User: The target is a bacterial cytotoxin, possibly just one domain of it.

Target sequence: MVLNKYKLNLPHAVRNLIQKLHPDIKRKIRAALEMILENPTIGKALKEELEGLWSFRVGKFRIIYRVSGNKTLDIIAIGPRMNIYRETFYLVKKEN

Starting minibinder: MNKLVLEKGKEIAEAYEKSGEMDNEDGYKLLKELLKELGYPNLTEEETRHILMLFLIMYIVSGDVEAAAKYLEEVIESVAKAKKQ

Computed backbone of the complex, before any changes:
């Protein structure tokens, strides 16, 4: 039983992407989200223009998320390693 | 699968769809009601919100409220068993 409780926020765009994935990848994404919820520090802290974000590897996919001090986990992006950091940078700039 | 869990799971999923927030008070209250009906009134708010997150992850990833409700039933039993230990 886990008692270190975070609140998860998963944007509609990320939800739509997940639902299009192959079932095997969906299961891995589900497990990864639960692992991140359990302990957000299992990912890799990103640096430079993406500082403040984290990355967790799921095969060829990455889950990019933000950890807030109010125990909130914001999923920013999920996608293939090849494109995810460029796409994440674009999303972060749009928030500004 | 317990029909009460399925019906409450549908209500919780609907509360999420209406609010747009996984951490929503209506979903929390609905799950708390379900736990009371199932005989587990003593789970903490933190435990209850954790179960809510696990249910909604399954619902969102699978797109299948029945599969998520089955998972919800399993998670509730697991948490309740651990608490008796």
């Amino acid at each position: 039983m886990v008692l270190n409780k975070y609140k998860l926020n998963l944007p509609h765009a990320v939800r739509n992407l997940i639902q299009k994935l192959h079932p095997d990848i969906k299961r891995k994404i589900r497990a990864a989200l639960e692992m991140i919820l359990e302990n957000p520090t299992i990912g890799k802290a990103l640096k430079e223009e993406l500082e403040g974000l984290w990355s967790f590897r799921v095969g060829k996919f990455r889950i990019i998320y933000r950890v807030s001090g109010n125990k909130t986990l914001d999923i920013i992006a999920i996608g293939p390693r090849m494109n995810i950091y460029r796409e994440t940078f674009y999303l972060v700039k749009k928030e500004n | 699968m317990n029909k009460l869990v399925l019906e409450k799971g549908k209500e919780i999923a609907e509360a999420y769809e209406k609010s747009g927030e996984m951490d929503n008070e209506d979903g929390y209250k609905l799950l708390k009601e379900l736990l009371k009906e199932l005989g587990y009134p003593n789970l903490t708010e933190e435990e209850t919100r954790h179960i809510l997150m696990l249910f909604l992850i399954m619902y969102i990833v699978s797109g299948d409220v029945e599969a998520a409700a089955k998972y919800l039933e399993e998670v509730i039993e697991s948490v309740a068993k651990a608490k008796k230990q």

Reply: All the structures and binding effects here come from computation, not from measurement.

User: Characterise the effect of D23→Q + E46→R + H50→A + L54→R on binding to the target.

Reply: Unfavourable: predicted binding suffers. In the binder's third helix, R54 gains a salt bridge to target E38, and R46 trades contact with target K5 for a hydrogen bond to the L3 backbone. But A50 loses the histidine's contacts with target K5 and L37, and loop residue Q23 loses the salt bridge to target K7. The losses may outweigh the gains, though no single mutation can be blamed. The starting design remains the template, the best so far.

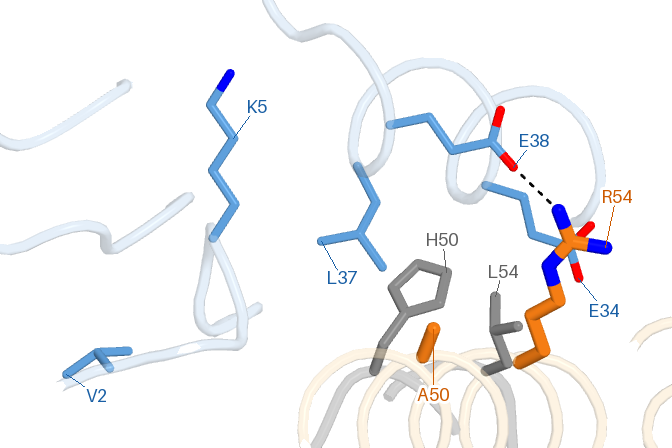
L54→R and H50→A near target K5, E34, L37 and E38, with old side chains gray, new ones orange and target residues blue. Dashes in these pictures mark polar contacts in a single prediction; a bond that most other predictions lack is treated as absent in the text.

User: If the binder carried E17→F + E46→Y + E47→K + L54→N, would its binding get stronger?

Reply: No, it is predicted to weaken sharply, with no reliable placement on the target. In the template, E17 in the first helix forms a salt bridge with target R15, which phenylalanine cannot do. E46, E47 and L54 lie against target K5, L3 and E34 respectively. Which substitution matters most is unclear.

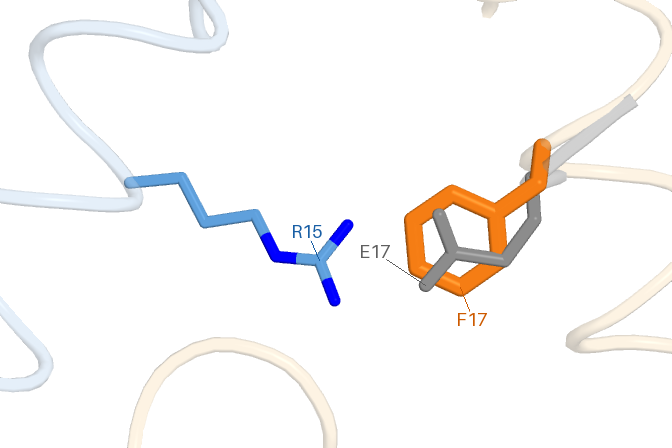
E17→F beside target R15, overlaid on the template's pose.

User: Tell me if E47→Y compromises binding.

Reply: Yes, severely in the prediction, which no longer settles on a complex. E47, in the third helix, rests against target L3. A bulky ring may fit poorly there, or the negative charge may matter against this basic target, but that contact alone doesn't explain so large a drop.

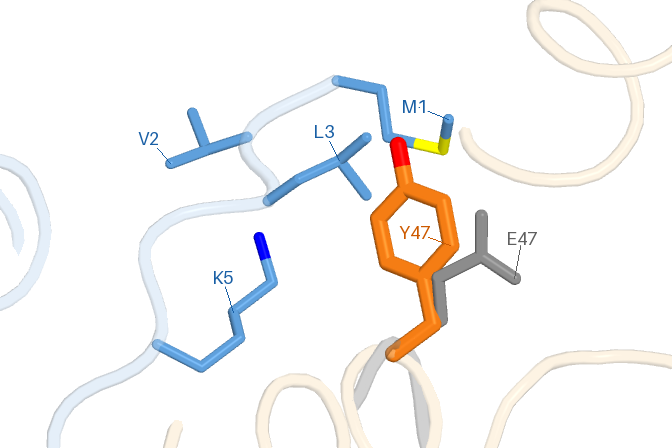
E47→Y near target M1, V2, L3 and K5, overlaid on the template's pose.

User: Give me a call on M58→L: keep, cut, or indifferent?

Reply: Cut; predicted binding is far worse, and the docking becomes uncertain. M58, also in the third helix, lies along target R30. Methionine is long and flexible, so it may follow the arginine side chain in a way that shorter, branched leucine cannot.

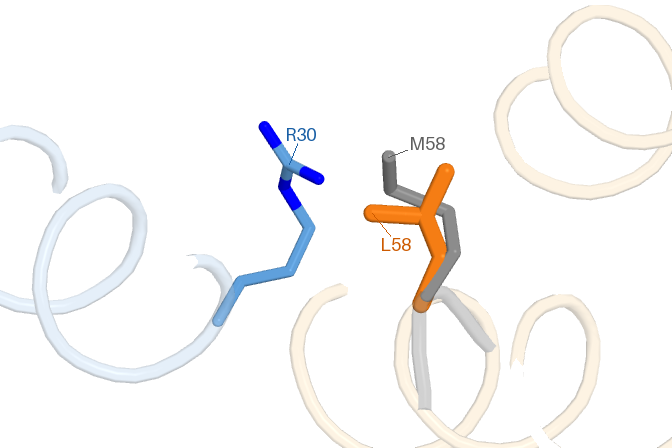
M58→L beside target R30, overlaid on the template's pose.

User: What is the effect of Y16→L + E17→R + M22→F + E46→Q?

Reply: Strongly unfavourable: no dependable complex is predicted. R17 puts a positive charge where the template pairs with target R15, so repulsion is plausible. The other mutations change the binder's light touch on target L10 and R15 (Y16), its loop contact with L8 (M22) and its contact with K5 (E46), and could all contribute.

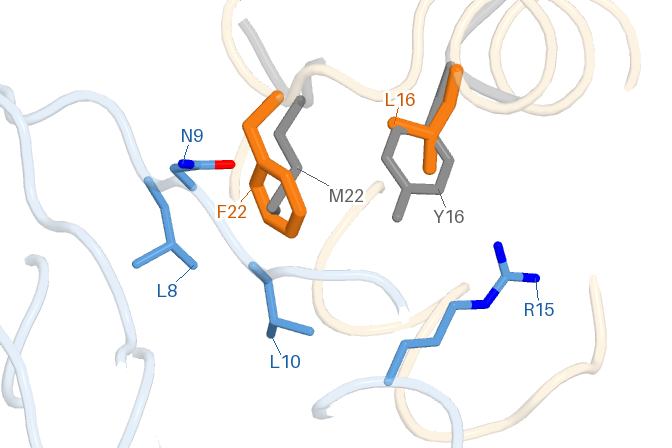
M22→F and Y16→L near target L8, N9, L10 and R15, overlaid on the template's pose.

User: Would D23→N make binding stronger?

Reply: No, it is expected to become much weaker, with the binder's position left unresolved. D23 forms a salt bridge with target K7. Asparagine has nearly the same shape but no charge, which suggests that an acid near K7 is valuable, although the loop's own conformation could also be affected.

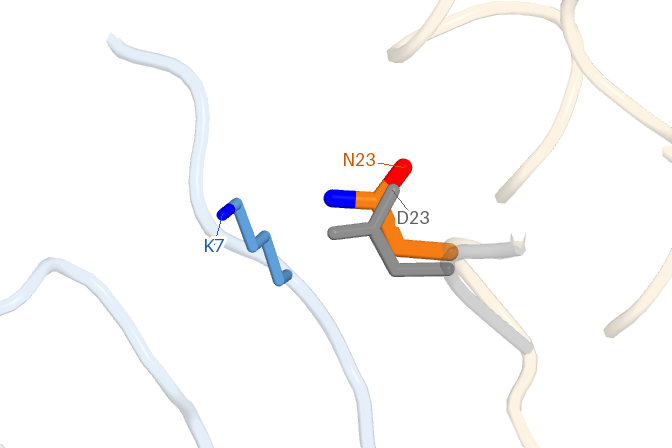
D23→N beside target K7, overlaid on the template's pose.

User: Does Y16→T compromise binding?

Reply: Yes, predicted binding is compromised. Y16 only grazes target L10 and R15, and threonine makes no lasting contact. Elsewhere, binder M22 reaches target L10 and V61 gains a backbone hydrogen bond to Q19, but the E17 salt bridge to R15 and the I57 contact with L8 disappear. The tyrosine may help position its neighbours.

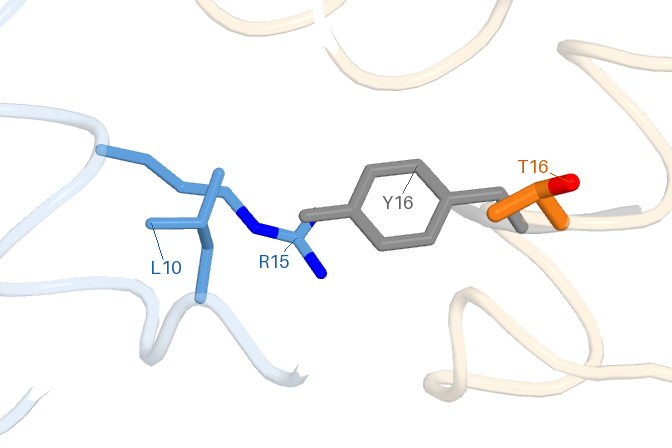
Y16→T near target L10 and R15.

User: Keep, cut, or indifferent on E17→D + I57→P + M58→L + G63→M?

Reply: Cut; predicted binding falls steeply, with no credible docking. I57 sits at the heart of the interface, against target L8, R30, L33 and E34, and proline there would probably distort the third helix. D17 shortens the reach toward target R15, M63 adds bulk to a loop near Q19, and M58→L is already damaging alone.

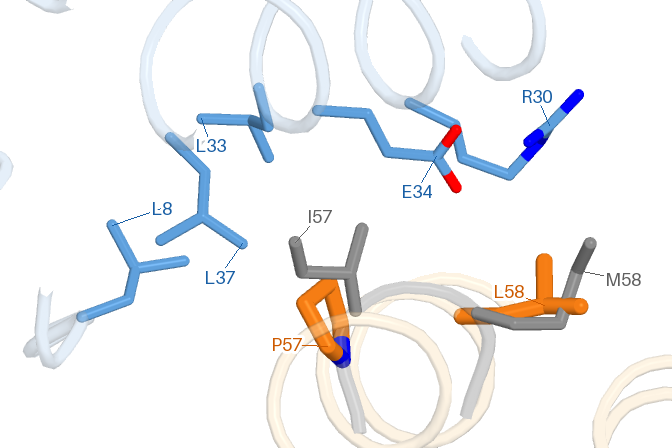
I57→P and M58→L near target L8, R30, L33, E34 and L37, overlaid on the template's pose.

User: Characterise the effect of L54→Y + I57→A + Y71→K.

Reply: Very unfavourable: the prediction finds no convincing binding arrangement. Alanine cannot fill the hydrophobic space that I57 occupies. Binder L54 touches target E34, and Y71, in the fourth helix, hydrogen-bonds to it, so that residue's surroundings change too. Lost central packing is a plausible cause, but it isn't isolated.

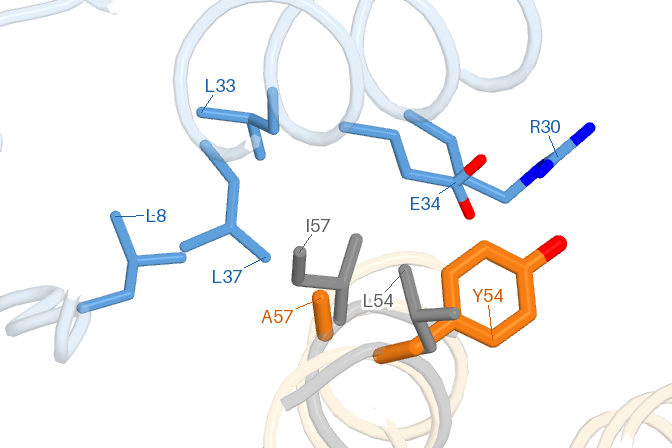
I57→A and L54→Y near target L8, R30, L33, E34 and L37, overlaid on the template's pose.

User: If the binder carried M53→Q, would its binding get stronger?

Reply: Yes, it is predicted to get stronger. M53, in the third helix, rests against target K7, L8 and L37. Glutamine still touches L37 and hydrogen-bonds to the backbone of target Y6 and L8. Its amide can both donate and accept hydrogen bonds, which likely suits this exposed backbone better than methionine does. This design becomes the template.

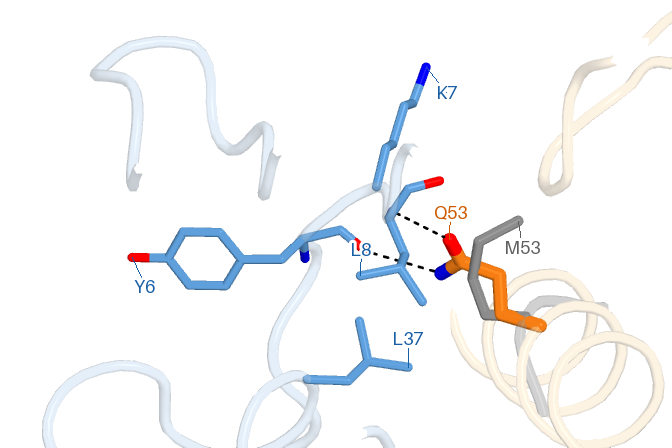
M53→Q with target Y6, K7, L8 and L37.

User: Tell me if Y16→F + D23→V + E46→K + L54→F compromises binding.

Reply: Yes, badly: the modelled complex is no longer trustworthy. V23 removes the acid beside target K7, and K46 brings positive charge near target K5. F54 puts a ring against target E34, while F16 drops a hydroxyl near L10 and R15. Poorer charge matching is one possible reason.

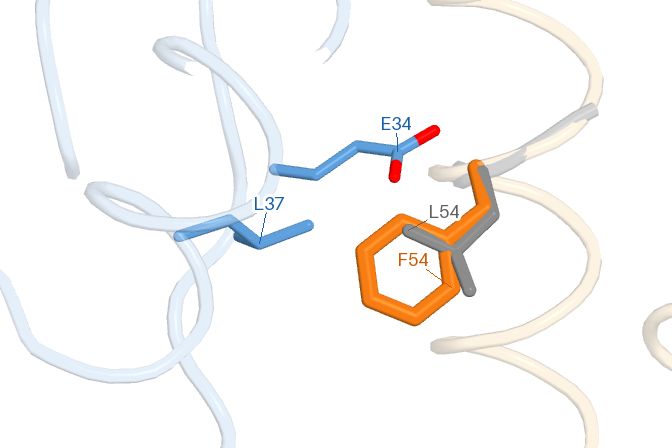
L54→F near target E34 and L37, overlaid on the template's pose.

User: Give me a call on M22→P + M58→A + S78→E.

Reply: Cut; predicted binding is much worse. P22 keeps the contact with target L8, position 78 in the fourth helix has no lasting target contact before or after, and Q53 gains a hydrogen bond to target N4. The visible loss is at A58, which now only brushes target R30. That fits the leucine result, though the other mutations may share the blame.

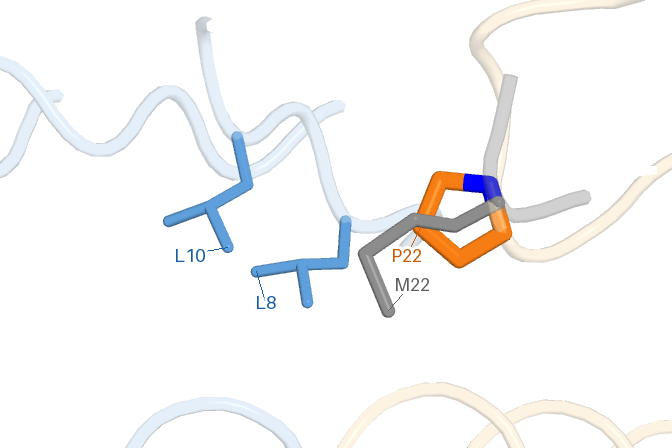
M22→P near target L8 and L10.

User: How does E46→L affect binding?

Reply: Unfavourably: predicted binding suffers greatly. In this template E46 only skims target L3, N4 and K5, whereas leucine settles against L3. That looks like a reasonable hydrophobic match, so the contacts don't explain the drop.

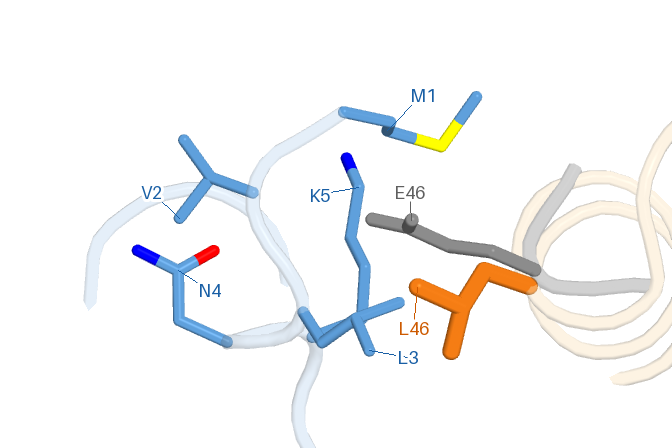
E46→L beside target residues M1 through K5.

User: Would E46→D + M58→K + V61→I strengthen binding?

Reply: No, it is expected to weaken instead. D46 has no lasting target contact, and I61 touches the same target residues as valine: I18, K26 and R30. K58 still lies along R30 but brings a like charge close to it, a possible penalty. A new salt bridge from binder E21 to target K7 doesn't rescue the design.

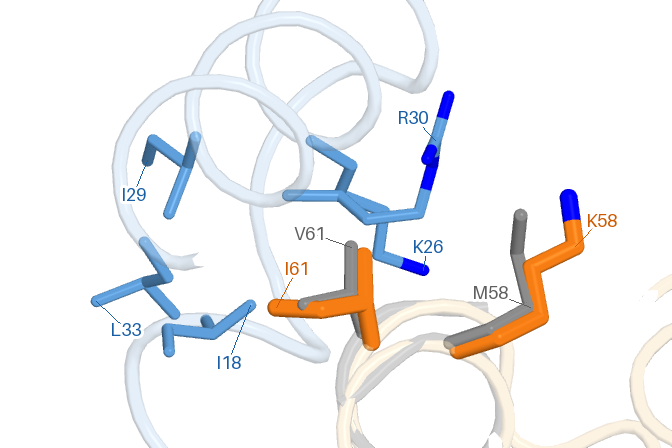
V61→I and M58→K near target I18, K26, I29, R30 and L33.

User: Does E11→L + S19→T + Y71→R compromise binding?

Reply: It doesn't; it strengthens it in the prediction. Positions 11 and 19, in the first helix, have no persistent target contact before or after. R71 replaces the tyrosine's hydrogen bond to target E34 with a salt bridge, despite approaching positively charged R30. That bridge may explain the gain, though the other mutations could act through the binder's fold. All three enter the template.

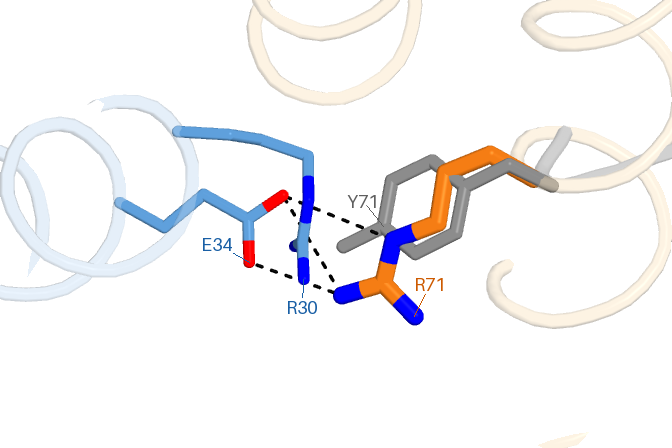
Y71→R with target R30 and E34.

User: Keep, cut, or indifferent on M22→Q + E47→Q + I60→E + R71→F?

Reply: Cut; predicted binding drops heavily, and no clear pose emerges. Binder I60 lies against target L10 and R15, with a backbone hydrogen bond to Q19, and glutamate would put a charge into that partly hydrophobic patch. F71 cannot form the salt bridge to E34. Q22 makes the contact with target L8 and L10 more polar, and Q47 removes a charge near L3. Their separate effects are unknown.

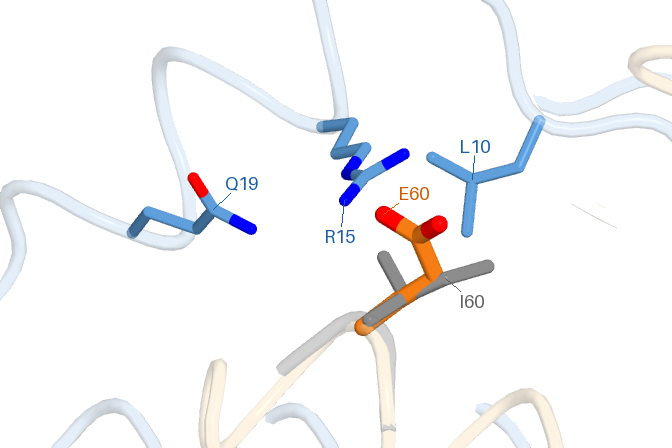
I60→E near target L10, R15 and Q19, overlaid on the template's pose.

User: Characterise the effect of M22→P + L43→F + E46→L + L54→R.

Reply: Favourable: predicted binding improves, and this becomes the template. Where L54 simply touched target E34, R54 adds salt bridges to E34 and E38 and a hydrogen bond to N4. L46 contacts target L3 as well as K5, P22 keeps L8 but loses L10, and loop residue F43 makes no lasting target contact. Binder H50 gains a hydrogen bond to the N4 backbone and A82 reaches target M1, while Q53 loses L37 and I57 loses E34.

R54 suits the acidic patch, but cannot take sole credit. It also appears in a weaker design that lacks H50, P22 appears in another, and E46→L hurts alone on an earlier template, so context seems to matter.

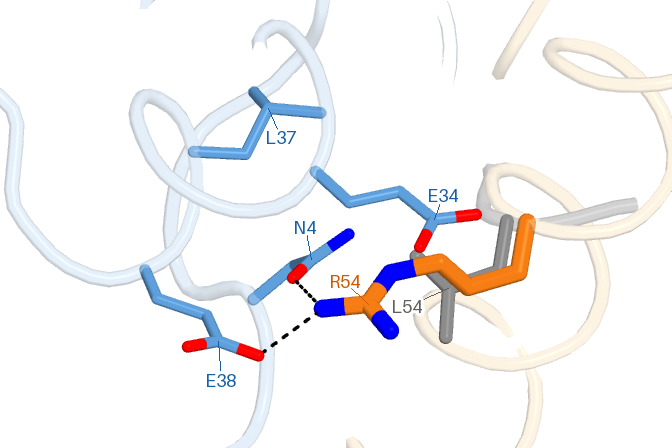
L54→R with target N4, E34, L37 and E38.

User: Which design is best overall?

Reply: That last one, which is predicted to bind far better than the start, with a confidently modelled interface. It carries E11→L + S19→T + M22→P + L43→F + E46→L + M53→Q + L54→R + Y71→R.

Final sequence: MNKLVLEKGKLIAEAYEKTGEPDNEDGYKLLKELLKELGYPNFTELETRHILQRFLIMYIVSGDVEAAAKRLEEVIESVAKAKKQ

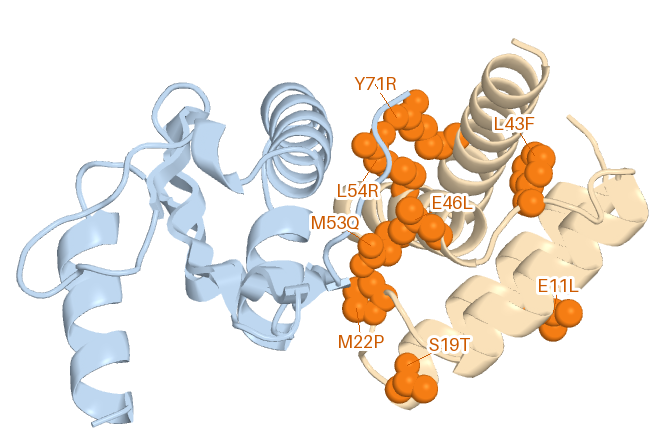
The final complex, with the target pale blue, the binder pale orange and side chains that differ from the start as orange spheres.

User: What does this target want from a binder?

Reply: The predictions favour a hydrophobic centre on the binder's third helix: I57 against target L8, R30 and L33, methionine at 58 along R30, I60 against R15, and V61 against I18, K26 and R30. Beside it they favour hydrogen bonding, from H50 to target N4 and from Q53 to the Y6 and L8 backbone. Q53 is the only gain shown by a single mutation.

Around the edges they favour complementary charges: arginines at 54 and 71 facing target E34, with R54 also reaching E38, E17 facing R15, and E21 and D23 near K7. Leucine at 46 is supported only in the final combination.

They disfavour shrinking Y16 to threonine, neutralising D23, tyrosine at 47 and leucine at 58. On weaker evidence from combined mutations, they also argue against proline or alanine at 57, alanine at 50 or 58, and charged side chains at 58 or 60.